# Side-chain preferences of a nanobody designed against a plasmid stabilization protein

The starting design was a nanobody (VHH) that lay across the strands of its target, a plasmid stabilization protein, using all three CDRs and part of its framework. Every structure and binding outcome described here was computed, and none was measured.

Target sequence: MDIELTNFFKKKAQKLIKKDPSLNSALKKQINLFRSNPFYPSLHLHKLQGKRSEQYAIKIKSDLRALSIKSMDKKDTYIFFDLVTHDEY

Starting nanobody: EVQLVESGGRLVRTGGSLRLSCAASGSVSSIRYMGWFRQAPGKEREVVALIYVGNGDTWHADFVKGRFTISRDNAKNTVYLQMNSLKPEDTAVYYCAALNRRTLQWYWGQGTQVTVSS

This is the structural model for those sequences.
């Protein structure tokens, strides 16, 4: 599965890793699993419902999800644009 | 609440250019991303371009890369889509969209029709 990361996503990941260095390996693991098989059970890939409906979520850690938009042009690519934690709700 | 008003969609010939505009009003300080999506008849809505409101970083889909450019006027809370080298397959309703940073909701405009004739 092809992916792209926005600059905002990269910067937010760096900020979160400074707070919790273990996130670096967790994020790398989950992104690599997504590239290999986006339906891997530990990812919990799902499309958001209702007013959030144009985006998808995967689990990074118990309190952290990565949000993406799917591009459907010539082949499916997920554009990861945000990481969502408890502190942001 | 955020309200989005698109303008600029019209009929153009293949190879032509258009500039779409989208003015945001209301709770504009809550917007994290703005962008353009499009929907052709019988197809799913697809992302065309995104802009991060904070520093203006952009993203463009591969199918428009080099032809379309998203930009933003921070003072007017307006985003633009400059569309060059238009093709018949670019024919669609173009929607302005804004992502609320807190609720993670997308707000949508009513859409503007772009028609590219042979």
């Amino acid at each position: 599965m092809d992916i792209e990361l926005t600059n905002f996503f990269k910067k937010k990941a760096q900020k979160l890793i400074k707070k919790d260095p273990s996130l670096n390996s967790a994020l790398k693991k989950q992104i690599n699993l997504f590239r290999s098989n986006p339906f891997y059970p530990s990812l919990h890939l799902h499309k958001l419902q209702g007013k959030r409906s144009e985006q998808y979520a995967i689990k990074i850690k118990s309190d952290l999800r990565a949000l993406s938009i799917k591009s459907m042009d010539k082949k499916d690519t997920y554009i990861f644009f945000d990481l969502v934690t408890h502190d942001e709700y | 609440e955020v309200q989005l008003v698109e303008s600029g969609g019209r009929l153009v010939r293949t190879g032509g250019s258009l500039r779409l505009s989208c003015a945001a009003s209301g709770s504009v300080s809550s917007i994290r991303y703005m962008g353009w999506f499009r929907q052709a008849p019988g197809k799913e809505r697809e992302v065309v371009a995104l802009i991060y409101v904070g520093n203006g970083d952009t993203w463009h889909a591969d199918f428009v890369k080099g032809r379309f450019t998203i930009s933003r006027d921070n003072a007017k809370n307006t985003v633009y889509l400059q569309m060059n080298s238009l093709k018949p397959e670019d024919t669609a309703v173009y929607y302005c969209a804004a992502l609320n940073r807190r609720t993670l909701q997308w707000y949508w405009g009513q859409g503007t029709q772009v028609t590219v004739s042979s």

Residues were numbered sequentially along each chain. The binder's Tyr33, Tyr52 and Leu99 gathered around two target aromatics, Phe8 on a helix and Phe81 on a strand, while its Phe37, Val47, Leu50 and Trp106 covered target Ile69. Trp59 of CDR2 met target Glu4 and Ile79, and Leu104 of CDR3 reached target Leu67.

## CDR1 and CDR2 on the strand face

The first mutant carried methionine in place of Tyr33 and asparagine in place of Trp59, and its predicted binding dropped. Tyr33 had rested against target Phe8 and Phe81, hydrogen bonding to Thr6 and the Phe81 backbone. Trp59 had covered target Ile79 and hydrogen bonded to Glu4. The mutant could not be placed reliably. Losing two aromatic rings probably reduced hydrophobic burial, although neither replacement could be blamed alone.

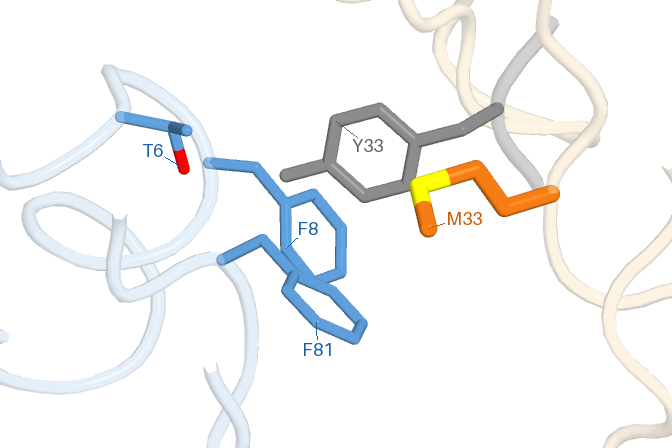
Methionine (orange) in place of Tyr33 (gray), with target Thr6, Phe8 and Phe81 (blue). These views use one predicted model apiece and draw its polar contacts as dashes; the description keeps to bonds found in a majority of the models.

Valine in place of Leu50, with serine in place of Asp57, had an unfavorable effect on computed binding. These CDR2 residues had touched target Ile69 and Asn7, respectively. No dependable pose emerged, but the shorter valine may have fallen short of Ile69. The starting design remained the parent, the best design so far and the basis for the next mutant.

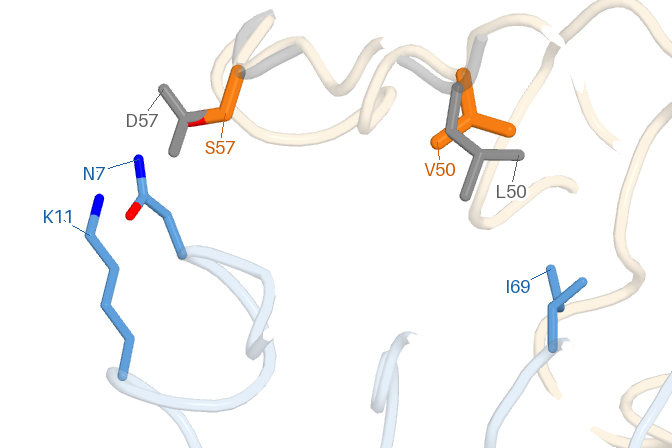
Serine in place of Asp57 and valine in place of Leu50, overlaid on the parent's pose beside target Asn7, Lys11 and Ile69.

## The contacts at Phe81, Leu67 and Ile79

The mutant with phenylalanine in place of Tyr33 and histidine in place of Leu104 was predicted to bind better than the parent. Phe33 kept the contacts with target Phe8 and Phe81 without the tyrosine's hydrogen bonds, suggesting that these bonds were dispensable. His104 retained target Leu67 and a backbone hydrogen bond to Gln55, exchanged Arg52 and Tyr89 for Val84 and Glu88, and hydrogen bonded to the Glu88 backbone. Binder Trp106 also gained a hydrogen bond to the backbone of target Ser53. Both replacements were carried forward, their separate contributions unresolved.

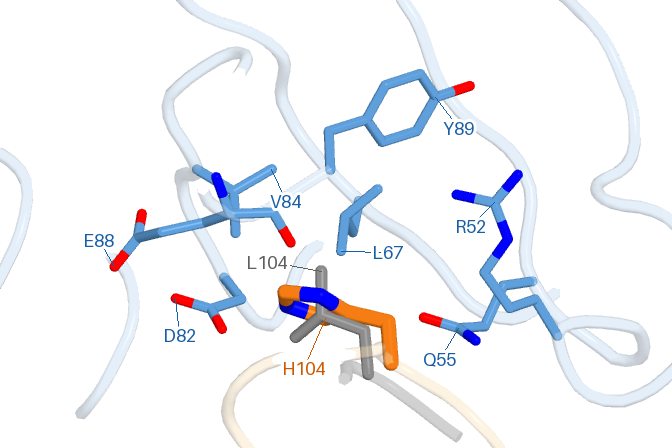
Histidine in place of Leu104, with target Arg52, Gln55, Leu67, Val84, Glu88 and Tyr89.

With lysine in place of both Phe33 and His104, predicted binding fell sharply. The parent's rings had lain against target Phe8 and Phe81 at one site and Leu67 and Val84 at the other. The mutant's pose was uncertain, but burying charged amines against such nonpolar surfaces would be expected to carry a large desolvation cost.

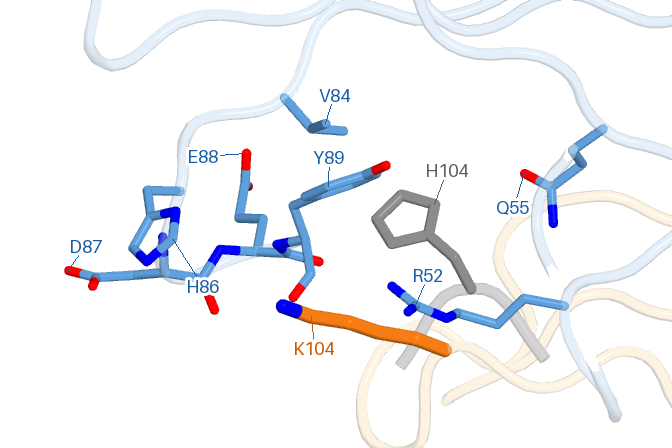
Lysine in place of His104, overlaid on the parent's pose near target Arg52, Gln55, Val84 and Glu88.

The modelled effect of histidine in place of Trp59 and tryptophan in place of His104 was strongly unfavorable. In this parent, Trp59 spanned target Glu4, Thr6 and Ile79. Histidine may have covered too little of that surface, and tryptophan may have crowded the site at target Leu67, though no trustworthy pose was available to check either idea.

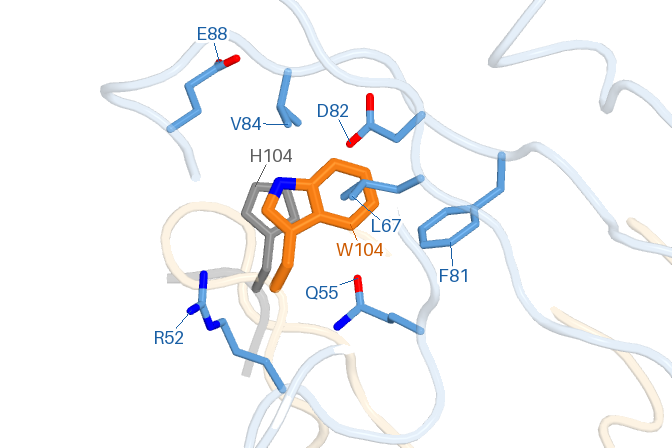
Tryptophan in place of His104, overlaid on the parent's pose near target Gln55, Leu67, Val84 and Glu88.

A mutant bearing isoleucine in place of Trp59 and aspartate in place of His104 was computed to bind far worse than the parent. Its position on the target was unresolved. Isoleucine could not supply the indole's hydrogen bond to target Glu4, and aspartate would have brought negative charge near target Asp82 and Glu88. Either could have contributed.

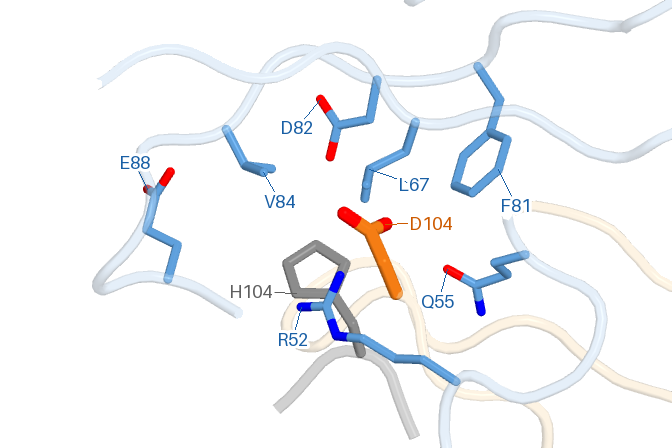
Aspartate in place of His104, with target Leu67, Asp82, Val84 and Glu88.

Given only methionine in place of Trp59, predicted binding dropped steeply. No reliable pose was found, but the loss could now be assigned to one position. A flexible, nonpolar chain apparently could not substitute for the indole, which had offered both a broad face to target Thr6 and Ile79 and a hydrogen bond donor to Glu4.

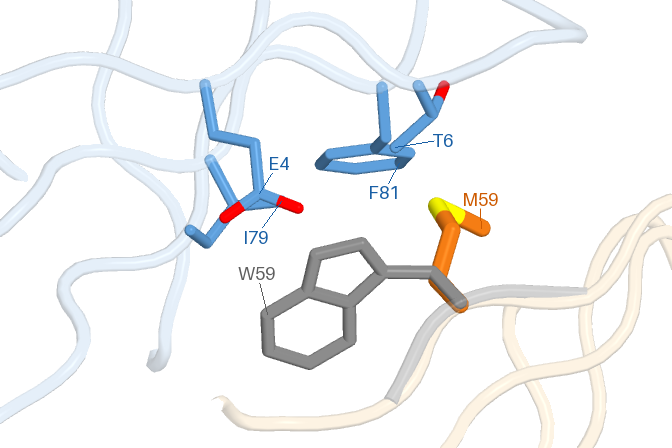
Methionine in place of Trp59, overlaid on the parent's pose beside target Glu4, Thr6, Ile79 and Phe81.

Leucine in place of Trp59 had a strongly unfavorable effect on expected binding. This mutant also lacked a dependable pose. Like methionine, leucine offered hydrophobicity without a ring or a donor for target Glu4, which reinforced the inference that the site needed more than a greasy side chain. The parent kept Trp59.

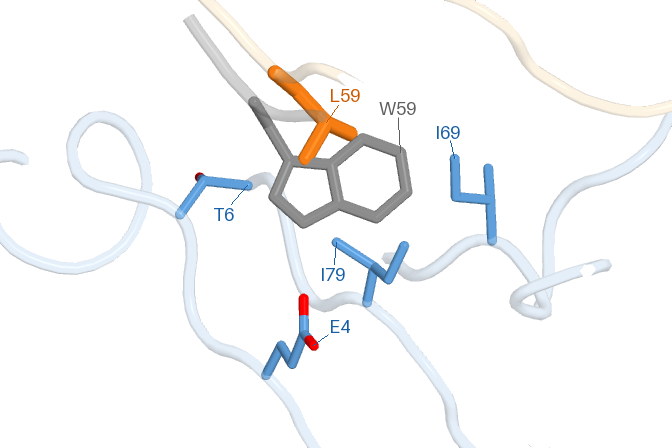
Leucine in place of Trp59, with target Glu4, Thr6, Ile69 and Ile79.

## CDR1 near Asp82 and the CDR3 loop

The mutant with leucine in place of Phe33 was predicted to bind better than the parent. Leu33 held target Phe81 but gave up Phe8. Binder Tyr52 gained packing and a hydrogen bond at target Thr6, which Trp59 no longer touched, and binder Val47 reached target Ser71. His104 lost its hydrogen bond to the backbone of target Glu88. The benefit may therefore have come from neighbors settling differently around the leucine. This mutant became the parent.

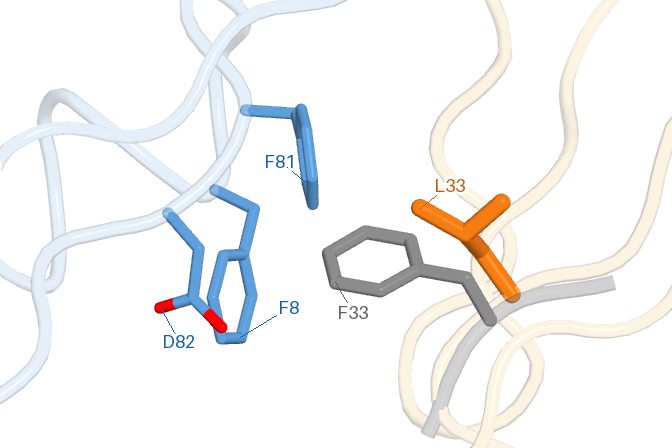
Leucine in place of Phe33, with target Phe8, Phe81 and Asp82.

With threonine in place of Leu99 and valine in place of Gln105, computed binding declined. Leu99 had pressed against target Phe81 and Gln105 against target Lys51, whereas Thr99 only grazed target Gln55 and Val105 only brushed Gln49 and Lys51. Binder Trp106 lost its hydrogen bond to the backbone of target Ser53. New contacts, from Trp106 to target Gln55 and from Phe37 to target Ile69, seemingly did not compensate for the shorter side chains.

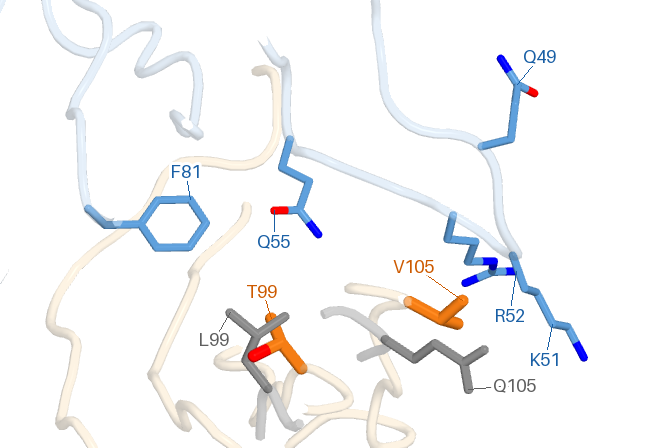
Valine in place of Gln105 and threonine in place of Leu99, with target Gln49, Lys51, Gln55 and Phe81.

Lysine in place of Arg32, serine in place of Asp57 and leucine in place of His104 together had a favorable predicted effect. Lys32 lost the arginine's contact with target Phe8, kept the salt bridge to Asp82, and remained near the like charge of Lys12. Ser57 gave up a salt bridge to target Lys11 and made only glancing contact. The restored Leu104 kept target Leu67 and the backbone hydrogen bond to Gln55, and met Tyr89, where histidine in this parent had touched Phe81 and hydrogen bonded to Asp82. Among other adjustments, binder Phe37 and Trp59 regained target Ile69 and Thr6, respectively. Better nonpolar packing may have outweighed the lost polar bonds, and all three replacements were carried forward as a group.

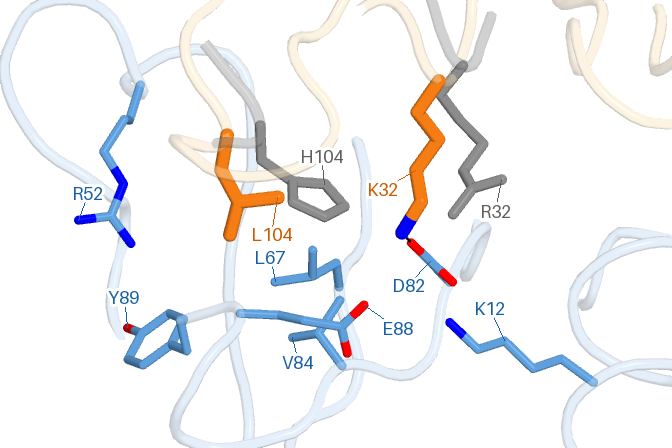
Leucine in place of His104 and lysine in place of Arg32, with target Lys12, Leu67, Asp82 and Tyr89.

Given serine in place of Lys32 and tryptophan in place of Leu33, predicted binding rose. Ser32 made no lasting contact, removing both the salt bridge to target Asp82 and the likely repulsion from Lys12. Where leucine had touched only target Phe81, Trp33 spanned Phe8, Phe81 and Asp82 and hydrogen bonded to the aspartate. The pose shifted, bringing binder Leu50, Asp62 and Trp106 against target Phe81, Lys74 and Leu48, respectively, while CDR3 lost backbone hydrogen bonds to target Gln55 and Lys51 and the packing of its Gln105. The indole plausibly took over as the partner of Asp82, although the two replacements were not separated. This mutant became the parent.

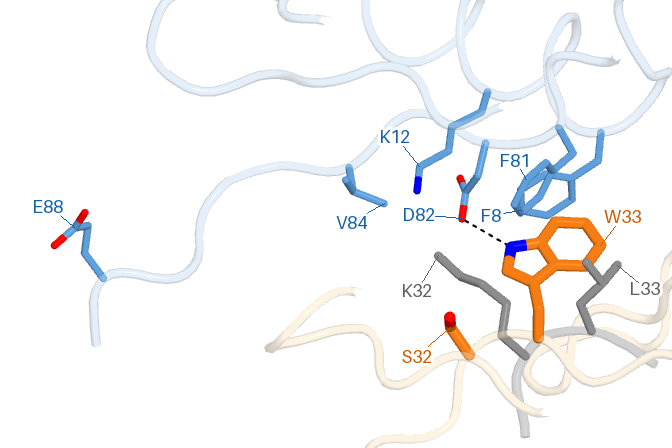
Tryptophan in place of Leu33 and serine in place of Lys32, with target Phe8, Lys12, Phe81 and Asp82.

## The aromatic patch and the Tyr89 edge

Phenylalanine in place of Trp33 had essentially no effect on modelled binding. Phe33 touched the same target residues, Phe8, Phe81 and Asp82, without the hydrogen bond, and binder Ser57 gained contact with Phe8. Covering the patch thus seemed to matter more than bonding to the aspartate. The parent retained Trp33.

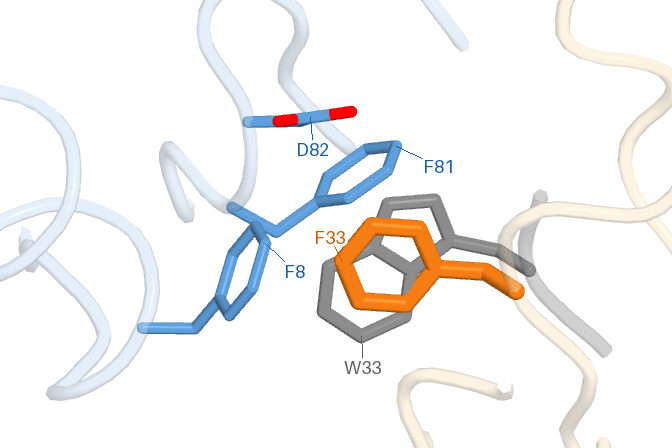
Phenylalanine in place of Trp33, with target Phe8, Phe81 and Asp82.

The mutant with isoleucine in place of Trp33 and lysine in place of Tyr52 was predicted to bind far worse than the parent. Ile33 reached only target Phe81, while Lys52 still lay against target Phe8. The pose moved, with binder Phe37 and Leu50 both leaving target Ile69 and Leu50 also leaving Phe81. Because leucine at position 33 had earlier fared well touching Phe81 alone, reduced contact there was an incomplete explanation. The branching of isoleucine or the charge beside Phe8 may have disturbed the wider interface.

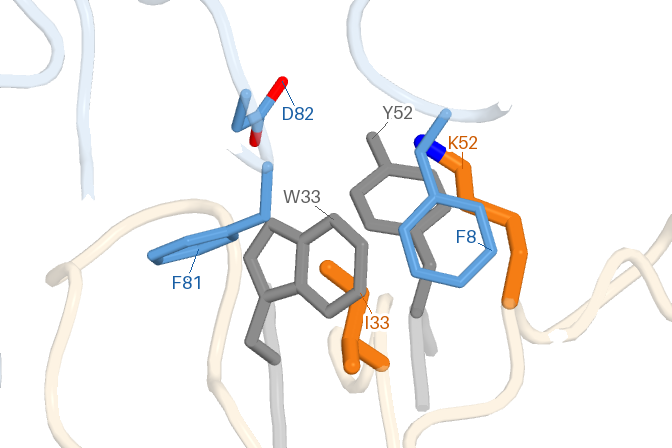
Isoleucine in place of Trp33 and lysine in place of Tyr52, with target Phe8, Phe81 and Asp82.

With phenylalanine in place of Leu104, computed binding fell. The ring kept the leucine's contacts with target Leu67 and Val84, added Leu48 and Tyr89, and the backbone hydrogen bond to Gln55 returned. However, binder Trp106 lost target Leu48 and binder Trp108 lost target Ser53. The larger side chain appeared to have gained its contacts at its neighbors' expense.

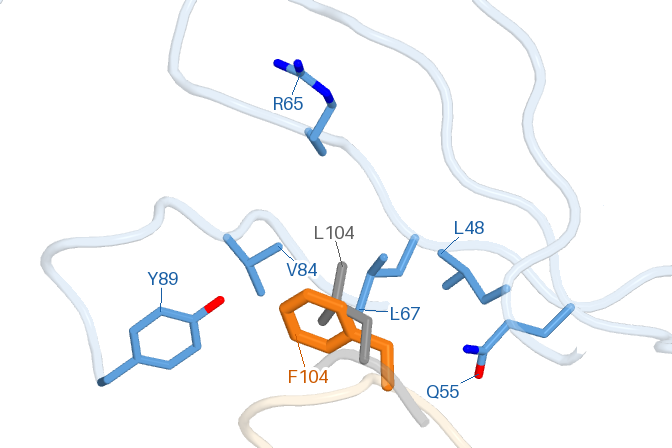
Phenylalanine in place of Leu104, with target Leu48, Gln55, Leu67, Val84 and Tyr89.

The combined effect of glycine in place of Tyr52, valine in place of Leu99 and leucine in place of Arg102 was predicted to be strongly unfavorable. Positions 52 and 99 lost their hold on target Phe8 and Phe81, respectively, and binder Asp62 no longer packed against target Lys74. Leu102 settled on target Tyr89, which arginine had only skimmed. Reduced cover of the two aromatics probably outweighed this gain.

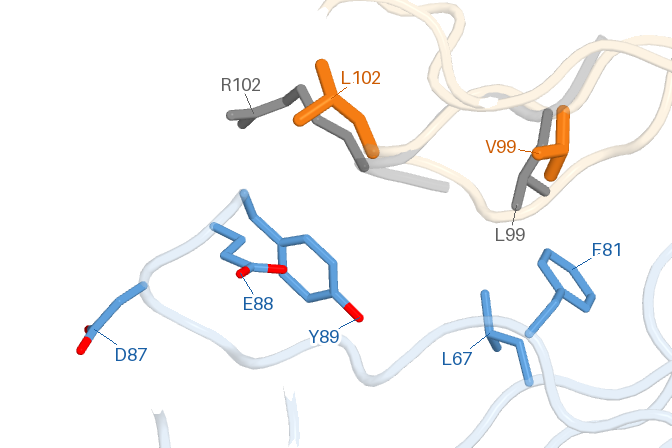
Valine in place of Leu99 and leucine in place of Arg102, with target Leu67, Phe81 and Tyr89.

## The interface as a whole

The best design was the mutant that introduced Ser32 and Trp33. It differed from the start by serine in place of Arg32, tryptophan in place of Tyr33 and serine in place of Asp57. It was predicted to bind far better than the start, and its interface was modelled with confidence.

Final nanobody: EVQLVESGGRLVRTGGSLRLSCAASGSVSSISWMGWFRQAPGKEREVVALIYVGNGSTWHADFVKGRFTISRDNAKNTVYLQMNSLKPEDTAVYYCAALNRRTLQWYWGQGTQVTVSS

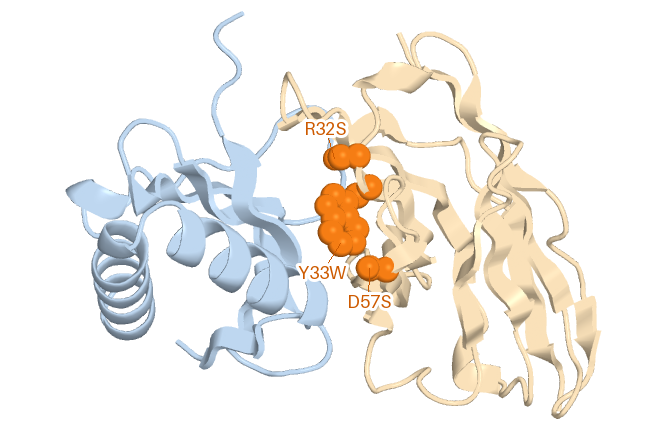
The final complex, with the target in pale blue, the binder in pale orange and the side chains that differ from the start as orange spheres.

The predictions favored broad nonpolar cover of target Phe8, Phe81 and Ile69, supplied by binder Trp33, Phe37, Val47, Leu50, Tyr52, Leu99 and Trp106. Their clearest preference was for tryptophan at binder position 59, lying on target Thr6 and Ile79 and hydrogen bonding to Glu4. Position 33 suited a sizeable hydrophobic residue, with a hydrogen bond optional: leucine surpassed phenylalanine in one parent, and tryptophan and phenylalanine were about level in another. At position 104, leucine was preferred to phenylalanine against target Leu67 and Val84, and histidine also appeared in improved designs. Positions 32 and 57 accommodated serine, so their salt bridges seemed unnecessary.

The predictions weighed against aliphatic substitutes for Trp59 and against added bulk at position 104. Less certainly, because the replacements came in combination, they disfavored charged side chains at binder positions 33, 52 and 104 and shortened ones at positions 50, 52 and 99.